The target was UPF0102 protein E6I52_03810 from a Chloroflexota bacterium.

Target sequence: MTGHNISLGHFGELVAETHLVRSGATVLARNYRFQPGEIDLIVEHDDDLVAVEVKTRTELDLETPEEAVTRWKLRRMALGLQTFAAENDMLERHWRLDVVAVDIDLDGNVRRCEHIRDAYDG

Starting antibody Fv, numbered sequentially along each chain: VH: EVQLVESGGGLIQPGGSLRLSCAASGLDISWYLMHWVRQAPGKGLEWVSVLFMLGLTYYADSVKGRFTISRNNSKNTLYLQMNSLRAEDTAIYYCARFRRKALDSWGQGTLVTVSS VL: DIQMTQSPSSVSASVGDRVTITCRASQGIRKFLAWYQQKPGKAPQLLIYAASNLHSGVPPRFSGSGSGTDFTLTITSLQPEDFASYYCQQHLKPTRLTFGGGTKVEIK

Modelled complex:
Amino acid sequence: MTGHNISLGHFGELVAETHLVRSGATVLARNYRFQPGEIDLIVEHDDDLVAVEVKTRTELDLETPEEAVTRWKLRRMALGLQTFAAENDMLERHWRLDVVAVDIDLDGNVRRCEHIRDAYDG
Amino acid sequence: EVQLVESGGGLIQPGGSLRLSCAASGLDISWYLMHWVRQAPGKGLEWVSVLFMLGLTYYADSVKGRFTISRNNSKNTLYLQMNSLRAEDTAIYYCARFRRKALDSWGQGTLVTVSS
Amino acid sequence: DIQMTQSPSSVSASVGDRVTITCRASQGIRKFLAWYQQKPGKAPQLLIYAASNLHSGVPPRFSGSGSGTDFTLTITSLQPEDFASYYCQQHLKPTRLTFGGGTKVEIK
Repeated sequence: MTGHNISLGHFGELVAETHLVRSGATVLARNYRFQPGEIDLIVEHDDDLVAVEVKTRTELDLETPEEAVTRWKLRRMALGLQTFAAENDMLERHWRLDVVAVDIDLDGNVRRCEHIRDAYDG
Repeated sequence: EVQLVESGGGLIQPGGSLRLSCAASGLDISWYLMHWVRQAPGKGLEWVSVLFMLGLTYYADSVKGRFTISRNNSKNTLYLQMNSLRAEDTAIYYCARFRRKALDSWGQGTLVTVSS
Repeated sequence: DIQMTQSPSSVSASVGDRVTITCRASQGIRKFLAWYQQKPGKAPQLLIYAASNLHSGVPPRFSGSGSGTDFTLTITSLQPEDFASYYCQQHLKPTRLTFGGGTKVEIK
């Protein structure tokens, strides 16, 4: 069901963004599209250029959100982040890929918002 | 297993040209920042060049305008075209992969000697 | 360019000794520093990334510390295989790297 998952995913992205901004990040882009993919959030944090994958699950899911992020997807995100950096004259910045895992209970309350820094190892 | 194997070194006169190759296996070089690093005999390591995933290139000032880094993705091979060679370019040339904030994989190097 | 000043240029030591190598950057580089080991006739091998993180398979007798401009590599109990040259390297900008001049660790 695409509409429900998009709505849940968009709420998770808002939760993740709020967490990141509270930690001192500045949002540079949301839902950045590049060929062949998309990055949920691009932020600047401590002069680093950071691509963020947001994964959202309810407490009934059998799989944790961070387990759904594959190496293949992270490698595509790295390409996308370099594309963004080239377009914005930011190639001299350090870059990294982070994952924010958001668990939401059946009442819509956020049970966990975990920031997994530097998730891409190559 | 990641392997990087350089070739194409040799003896050349000043002003000459050589093309070095770095054949890769166990990784897809198009997914990493790839570097050349050189080491003159008895000397330390000197960075030469980087090739970005998108094909953008950057060079040390000492080689800019004379050296060109490139790749052939279908052959999984990195290249260094070296033109207008000088005696100070004499070195062992290494290719290396940049991953997780370091050069984590290196080839064994190929020797370039530039002398009259 | 960011210059990396490495000291000492050489050190004579015995098996079991503690060896300390320093690296100073000409400007702040945060923790964007790596250490490499190079044995004679061999390519460099990564020891430490991001100033203090051991690369996979590196023995725990190696440690790195520092941030900003001053960095240290320590070998706490020198082994026969540790007689080699050591290089620091900064990557504050991914478009340009620089290495320290190297430190040769020799058997006394």

All structures and binding changes described here were computational predictions, not experimental observations.

The first mutant changed VL arginine 30 to lysine, and the model suggested that this left affinity lower than before. In CDR-L1, the arginine had hydrogen-bonded to the backbone of target Asp46 and formed a salt bridge with Asp48. Lysine paired with target Asp47 instead. Although VH Lys101 picked up the Asp48 bridge, arginine's broad guanidinium group apparently suited this acidic patch better. The starting design remained the template for further substitutions.

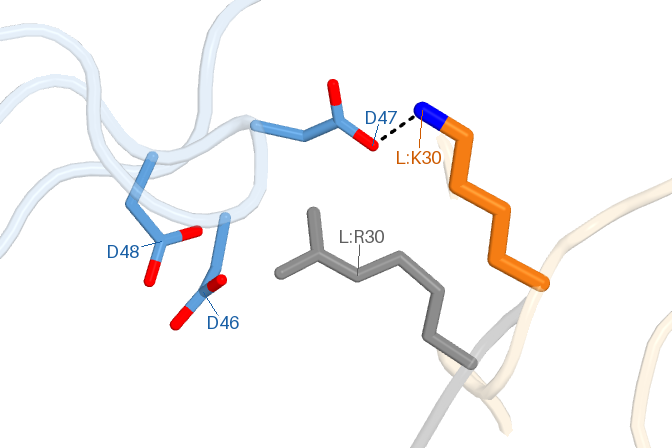
VL arginine 30 to lysine near target Asp46, Asp47 and Asp48, with the old side chain gray, the new one orange and target residues blue. The close-ups each come from a single predicted structure, whose polar contacts are dashed; a bond that most other predictions lack is treated as absent in the text.

With VH leucine 33 changed to tryptophan, the binder was predicted to grip the target far less tightly. This CDR-H1 leucine had only grazed target Gln82, and the mutant had no reliable docked structure. The position may have lacked room for an indole ring, and leucine stayed.

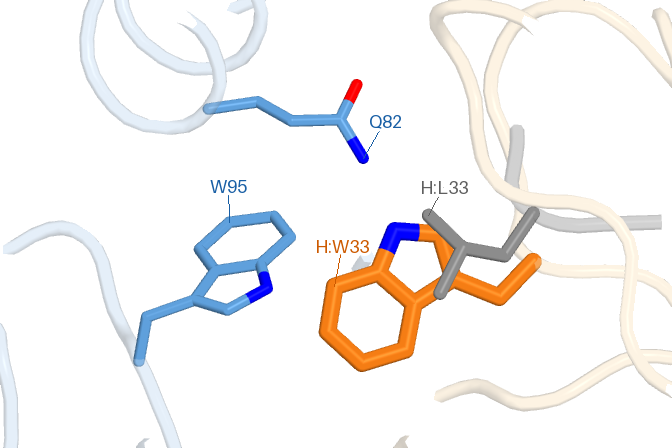
VH leucine 33 to tryptophan near target Gln82 and Trp95.

Introduced into CDR-L3, VL lysine 93 to tyrosine gave a severely compromised predicted affinity. Lysine had lain against target Glu92 and formed a salt bridge with it, which a neutral ring could not do. Losing that pairing plausibly explained why the model could no longer place the binder with confidence. The template was unchanged.

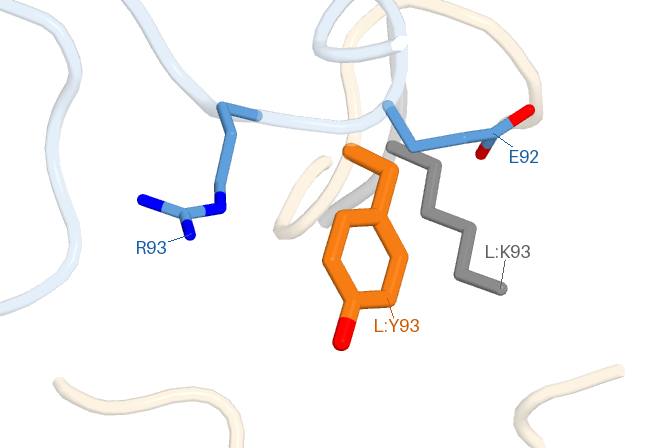
VL lysine 93 to tyrosine near target Glu92 and Arg93.

For computed binding, VL arginine 30 to tyrosine together with VL lysine 93 to glutamate was strongly detrimental. The pair removed the positive partners of target Asp48 and Glu92, and put a negative charge where it could repel the latter. No dependable binding geometry emerged, and the harm could not be divided between the substitutions. Neither was kept.

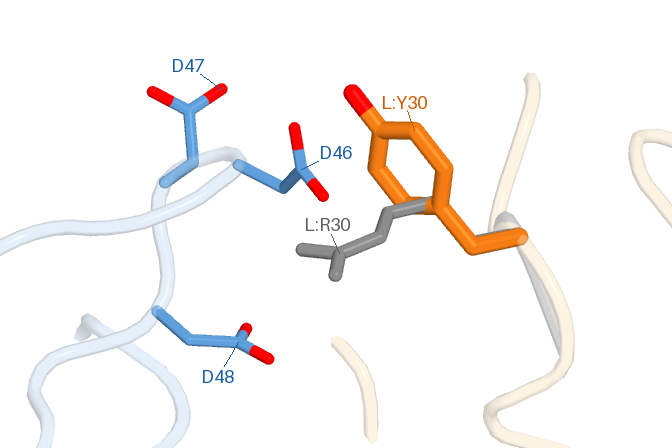
VL arginine 30 to tyrosine, overlaid on the template's pose, near target Asp46, Asp47 and Asp48.

The next mutant combined VH leucine 33 to proline, VH methionine 53 to tyrosine and VL histidine 91 to leucine, leaving modelled affinity far lower than before. In CDR-H2, Met53 had packed against the target helix at Ala78, Leu79 and Gln82, while VL His91 had rested on target His94 and made a backbone hydrogen bond to it. The mutant's placement was uncertain. Proline might have distorted its loop, or tyrosine crowded the helix, but no single cause was isolated and all three were dropped.

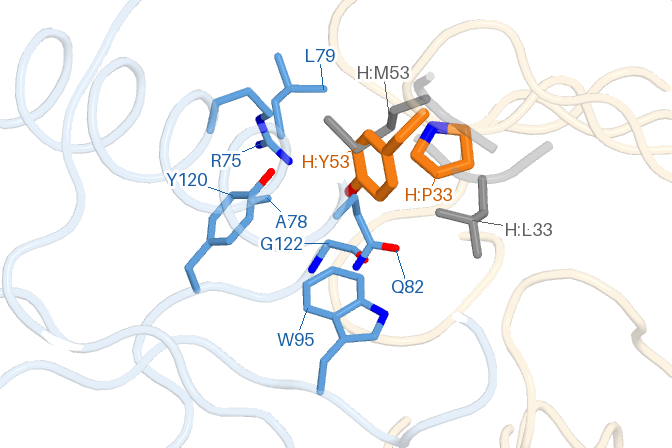
VH methionine 53 to tyrosine and leucine 33 to proline, with target residues including Ala78, Leu79 and Gln82.

The form carrying VL lysine 93 to alanine and VL proline 94 to arginine was expected to hold the target much less tightly. Alanine could not bridge to target Glu92, and arginine brought positive charge to a site where proline had touched target Glu92 and Arg93. Like the other mutants lacking VL Lys93, this one failed to dock convincingly, consistent with a need for that charge. The template stood.

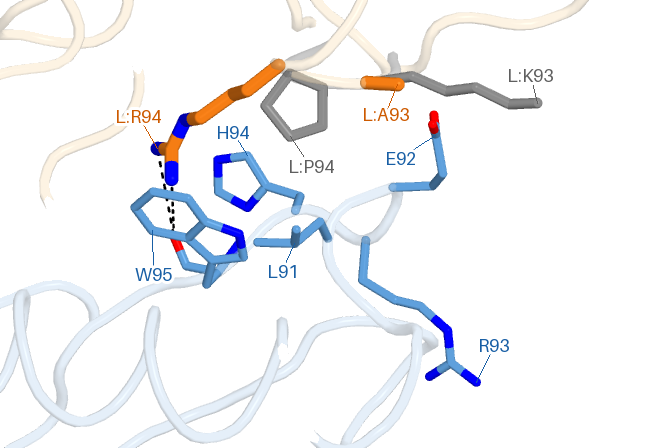
VL proline 94 to arginine and lysine 93 to alanine beside target Leu91 through Trp95.

VL phenylalanine 32 to leucine gave a predicted affinity that was essentially conserved. Both side chains packed against target His94, suggesting that this CDR-L1 contact did not require an aromatic ring. With nothing gained, phenylalanine was retained.

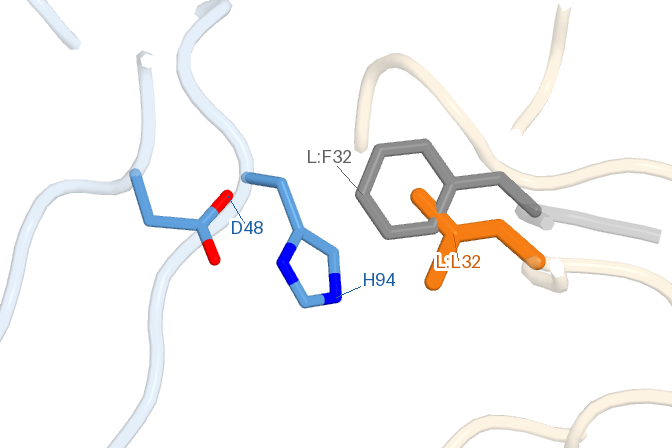
VL phenylalanine 32 to leucine near target Asp48 and His94.

Combining VH phenylalanine 98 to glutamine, VL histidine 91 to asparagine and VL proline 94 to leucine was beneficial for predicted binding. Neither residue at VH 98 made lasting contact with the target. VL Asn91 preserved the backbone hydrogen bond to target His94 but lost the packing there, while VH Lys101 gained contact with that histidine. VL Leu94 packed along target Glu92, Arg93 and His94 and added a main-chain hydrogen bond with Glu92. Replacing proline frees a backbone NH, which may have helped, although the three substitutions were never separated. This mutant became the template.

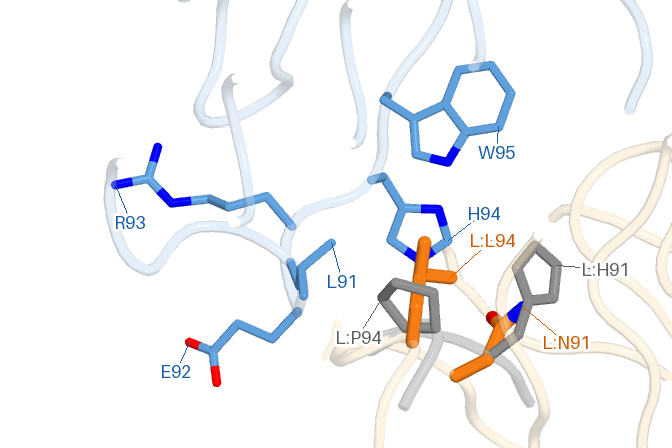
VL proline 94 to leucine and histidine 91 to asparagine beside target Leu91 through Trp95.

The model suggested that VH arginine 100 to alanine left affinity about where it was. This CDR-H3 arginine had formed a salt bridge with target Asp121, whereas alanine made no persistent contact. The bridge seemed dispensable, perhaps because neighboring VH Arg99 could serve the same aspartate. The template kept its arginine.

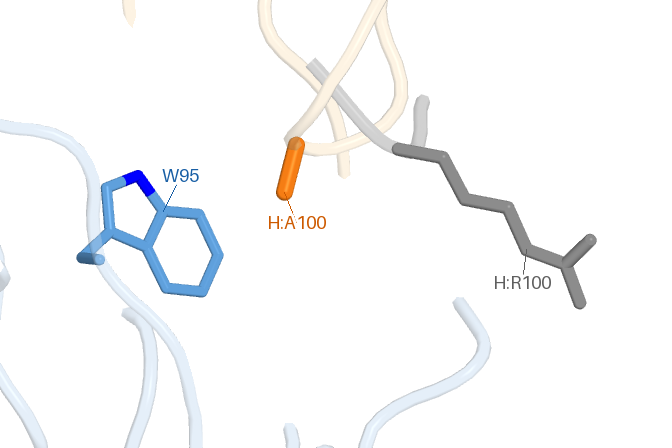
VH arginine 100 to alanine near target Trp95, with the template overlaid on the mutant's pose.

With VH leucine 56 changed to threonine, the binder gripped the target more tightly in the model. Both residues packed from CDR-H2 against target Leu91, and VH Leu54 lost a backbone hydrogen bond to target Gln82, so the contacts did not explain the gain. Threonine was carried forward.

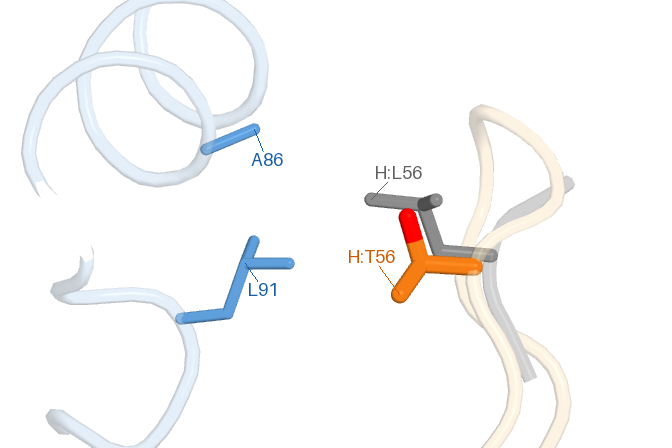
VH leucine 56 to threonine near target Ala86 and Leu91.

Introduced together, VH serine 30 to arginine and VH methionine 53 to leucine gave an improved computed affinity. Serine's hydrogen bond to target Arg75 disappeared, and the new arginine found no steady partner. VH Leu53 lost methionine's backbone hydrogen bond to target Gln82 but packed against Ala78 as well as Leu79 and Gln82. VH Trp31 also reached target Leu79, while VH Arg100 lost its packing on target Asp121. Better nonpolar packing against the helix may have outweighed the losses, though neither substitution could be credited alone. Both entered the template.

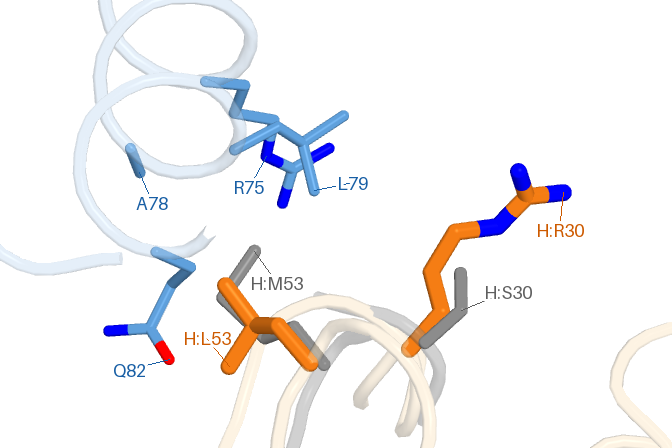
VH methionine 53 to leucine and serine 30 to arginine near target Arg75, Ala78, Leu79 and Gln82.

For modelled binding, VH leucine 54 to threonine with VL phenylalanine 32 to valine was detrimental. The smaller side chains kept their target partners, Gln82 and Thr83 for threonine and His94 for valine. Elsewhere, VH Trp31 lost target Leu79, VL Asn91 lost its hydrogen bond to target His94, and VL Lys93 no longer packed on target Glu92. New contacts around CDR-H2 with target Gln82 and Leu91 apparently did not compensate. The shorter residues may have shifted the fit, and neither was adopted.

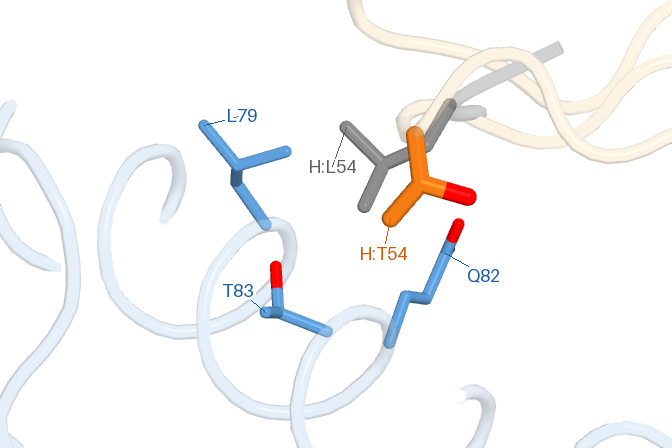
VH leucine 54 to threonine near target Leu79, Gln82 and Thr83.

VH tryptophan 31 to leucine left predicted affinity much lower than before. From CDR-H1, the indole had spanned target Arg75 and Leu79, whereas leucine reached only Arg75. A broad, flat side chain seemed necessary to cover this part of the helix, and tryptophan stayed.

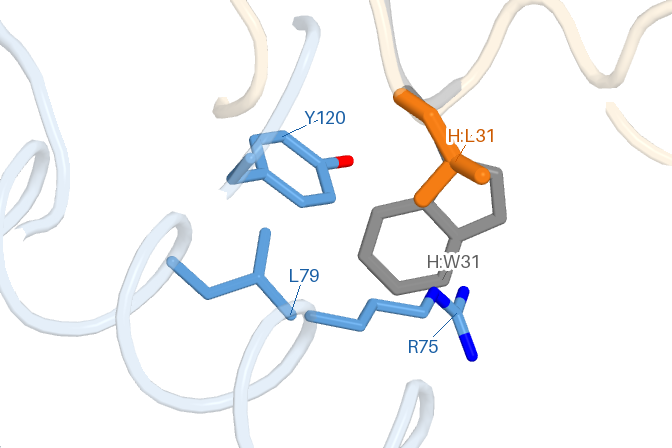
VH tryptophan 31 to leucine near target Arg75, Leu79 and Tyr120.

The VH lysine 101 to asparagine form was predicted to grip the target more tightly. In CDR-H3, lysine had merely packed against target His94, and the shorter amide added a hydrogen bond while keeping that packing. VH Trp31 gained a backbone hydrogen bond to target Tyr120 and contact with Gly122, and VH Tyr32 bonded to the backbone of target Asp121. These gains presumably outweighed the loss of the salt bridge from VH Arg100 to target Asp121. Asparagine was kept.

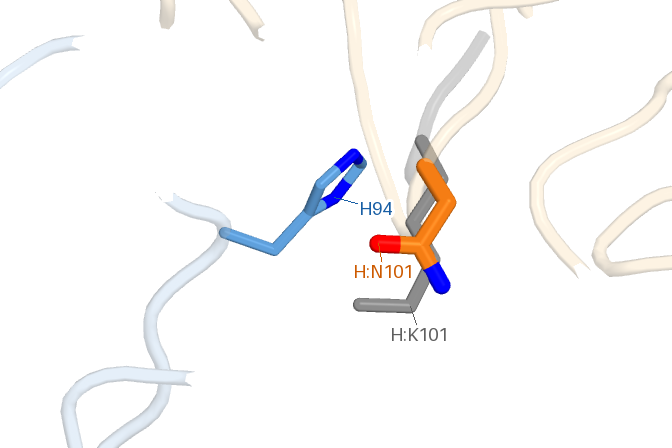
VH lysine 101 to asparagine beside target His94.

That mutant was the best design overall, with a confidently modelled interface and far stronger predicted binding than the start. It carried Arg30, Leu53, Thr56, Gln98 and Asn101 in VH, and Asn91 and Leu94 in VL.

Final sequence: VH: EVQLVESGGGLIQPGGSLRLSCAASGLDIRWYLMHWVRQAPGKGLEWVSVLFLLGTTYYADSVKGRFTISRNNSKNTLYLQMNSLRAEDTAIYYCARQRRNALDSWGQGTLVTVSS VL: DIQMTQSPSSVSASVGDRVTITCRASQGIRKFLAWYQQKPGKAPQLLIYAASNLHSGVPPRFSGSGSGTDFTLTITSLQPEDFASYYCQQNLKLTRLTFGGGTKVEIK

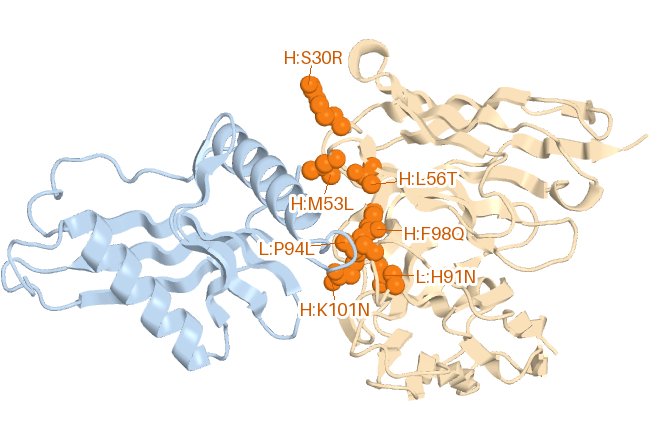
The final complex, with the target pale blue, the binder pale orange and side chains differing from the start as orange spheres.

The predictions favored nonpolar cover for the target helix from Arg75 to Thr83, supplied by tryptophan at VH 31 and leucines at VH 53 and 54, with threonine at VH 56 against target Leu91. On the target's acidic side chains, they favored VL Arg30 at Asp48 and VL Lys93 at Glu92, while VH Arg99 paired with Asp121 and VH Arg100 appeared optional. Around target His94, the preferred arrangement was a hydrogen-bonding asparagine at VH 101, phenylalanine or leucine at VL 32, and VL Asn91 with VL Leu94, the last two tested only as part of a group.

The model disfavored shrinking VH Trp31, putting tryptophan at VH 33, shortening VH 54 and VL 32 together, removing the positive charge at VL 93, and replacing VL Arg30, even with lysine.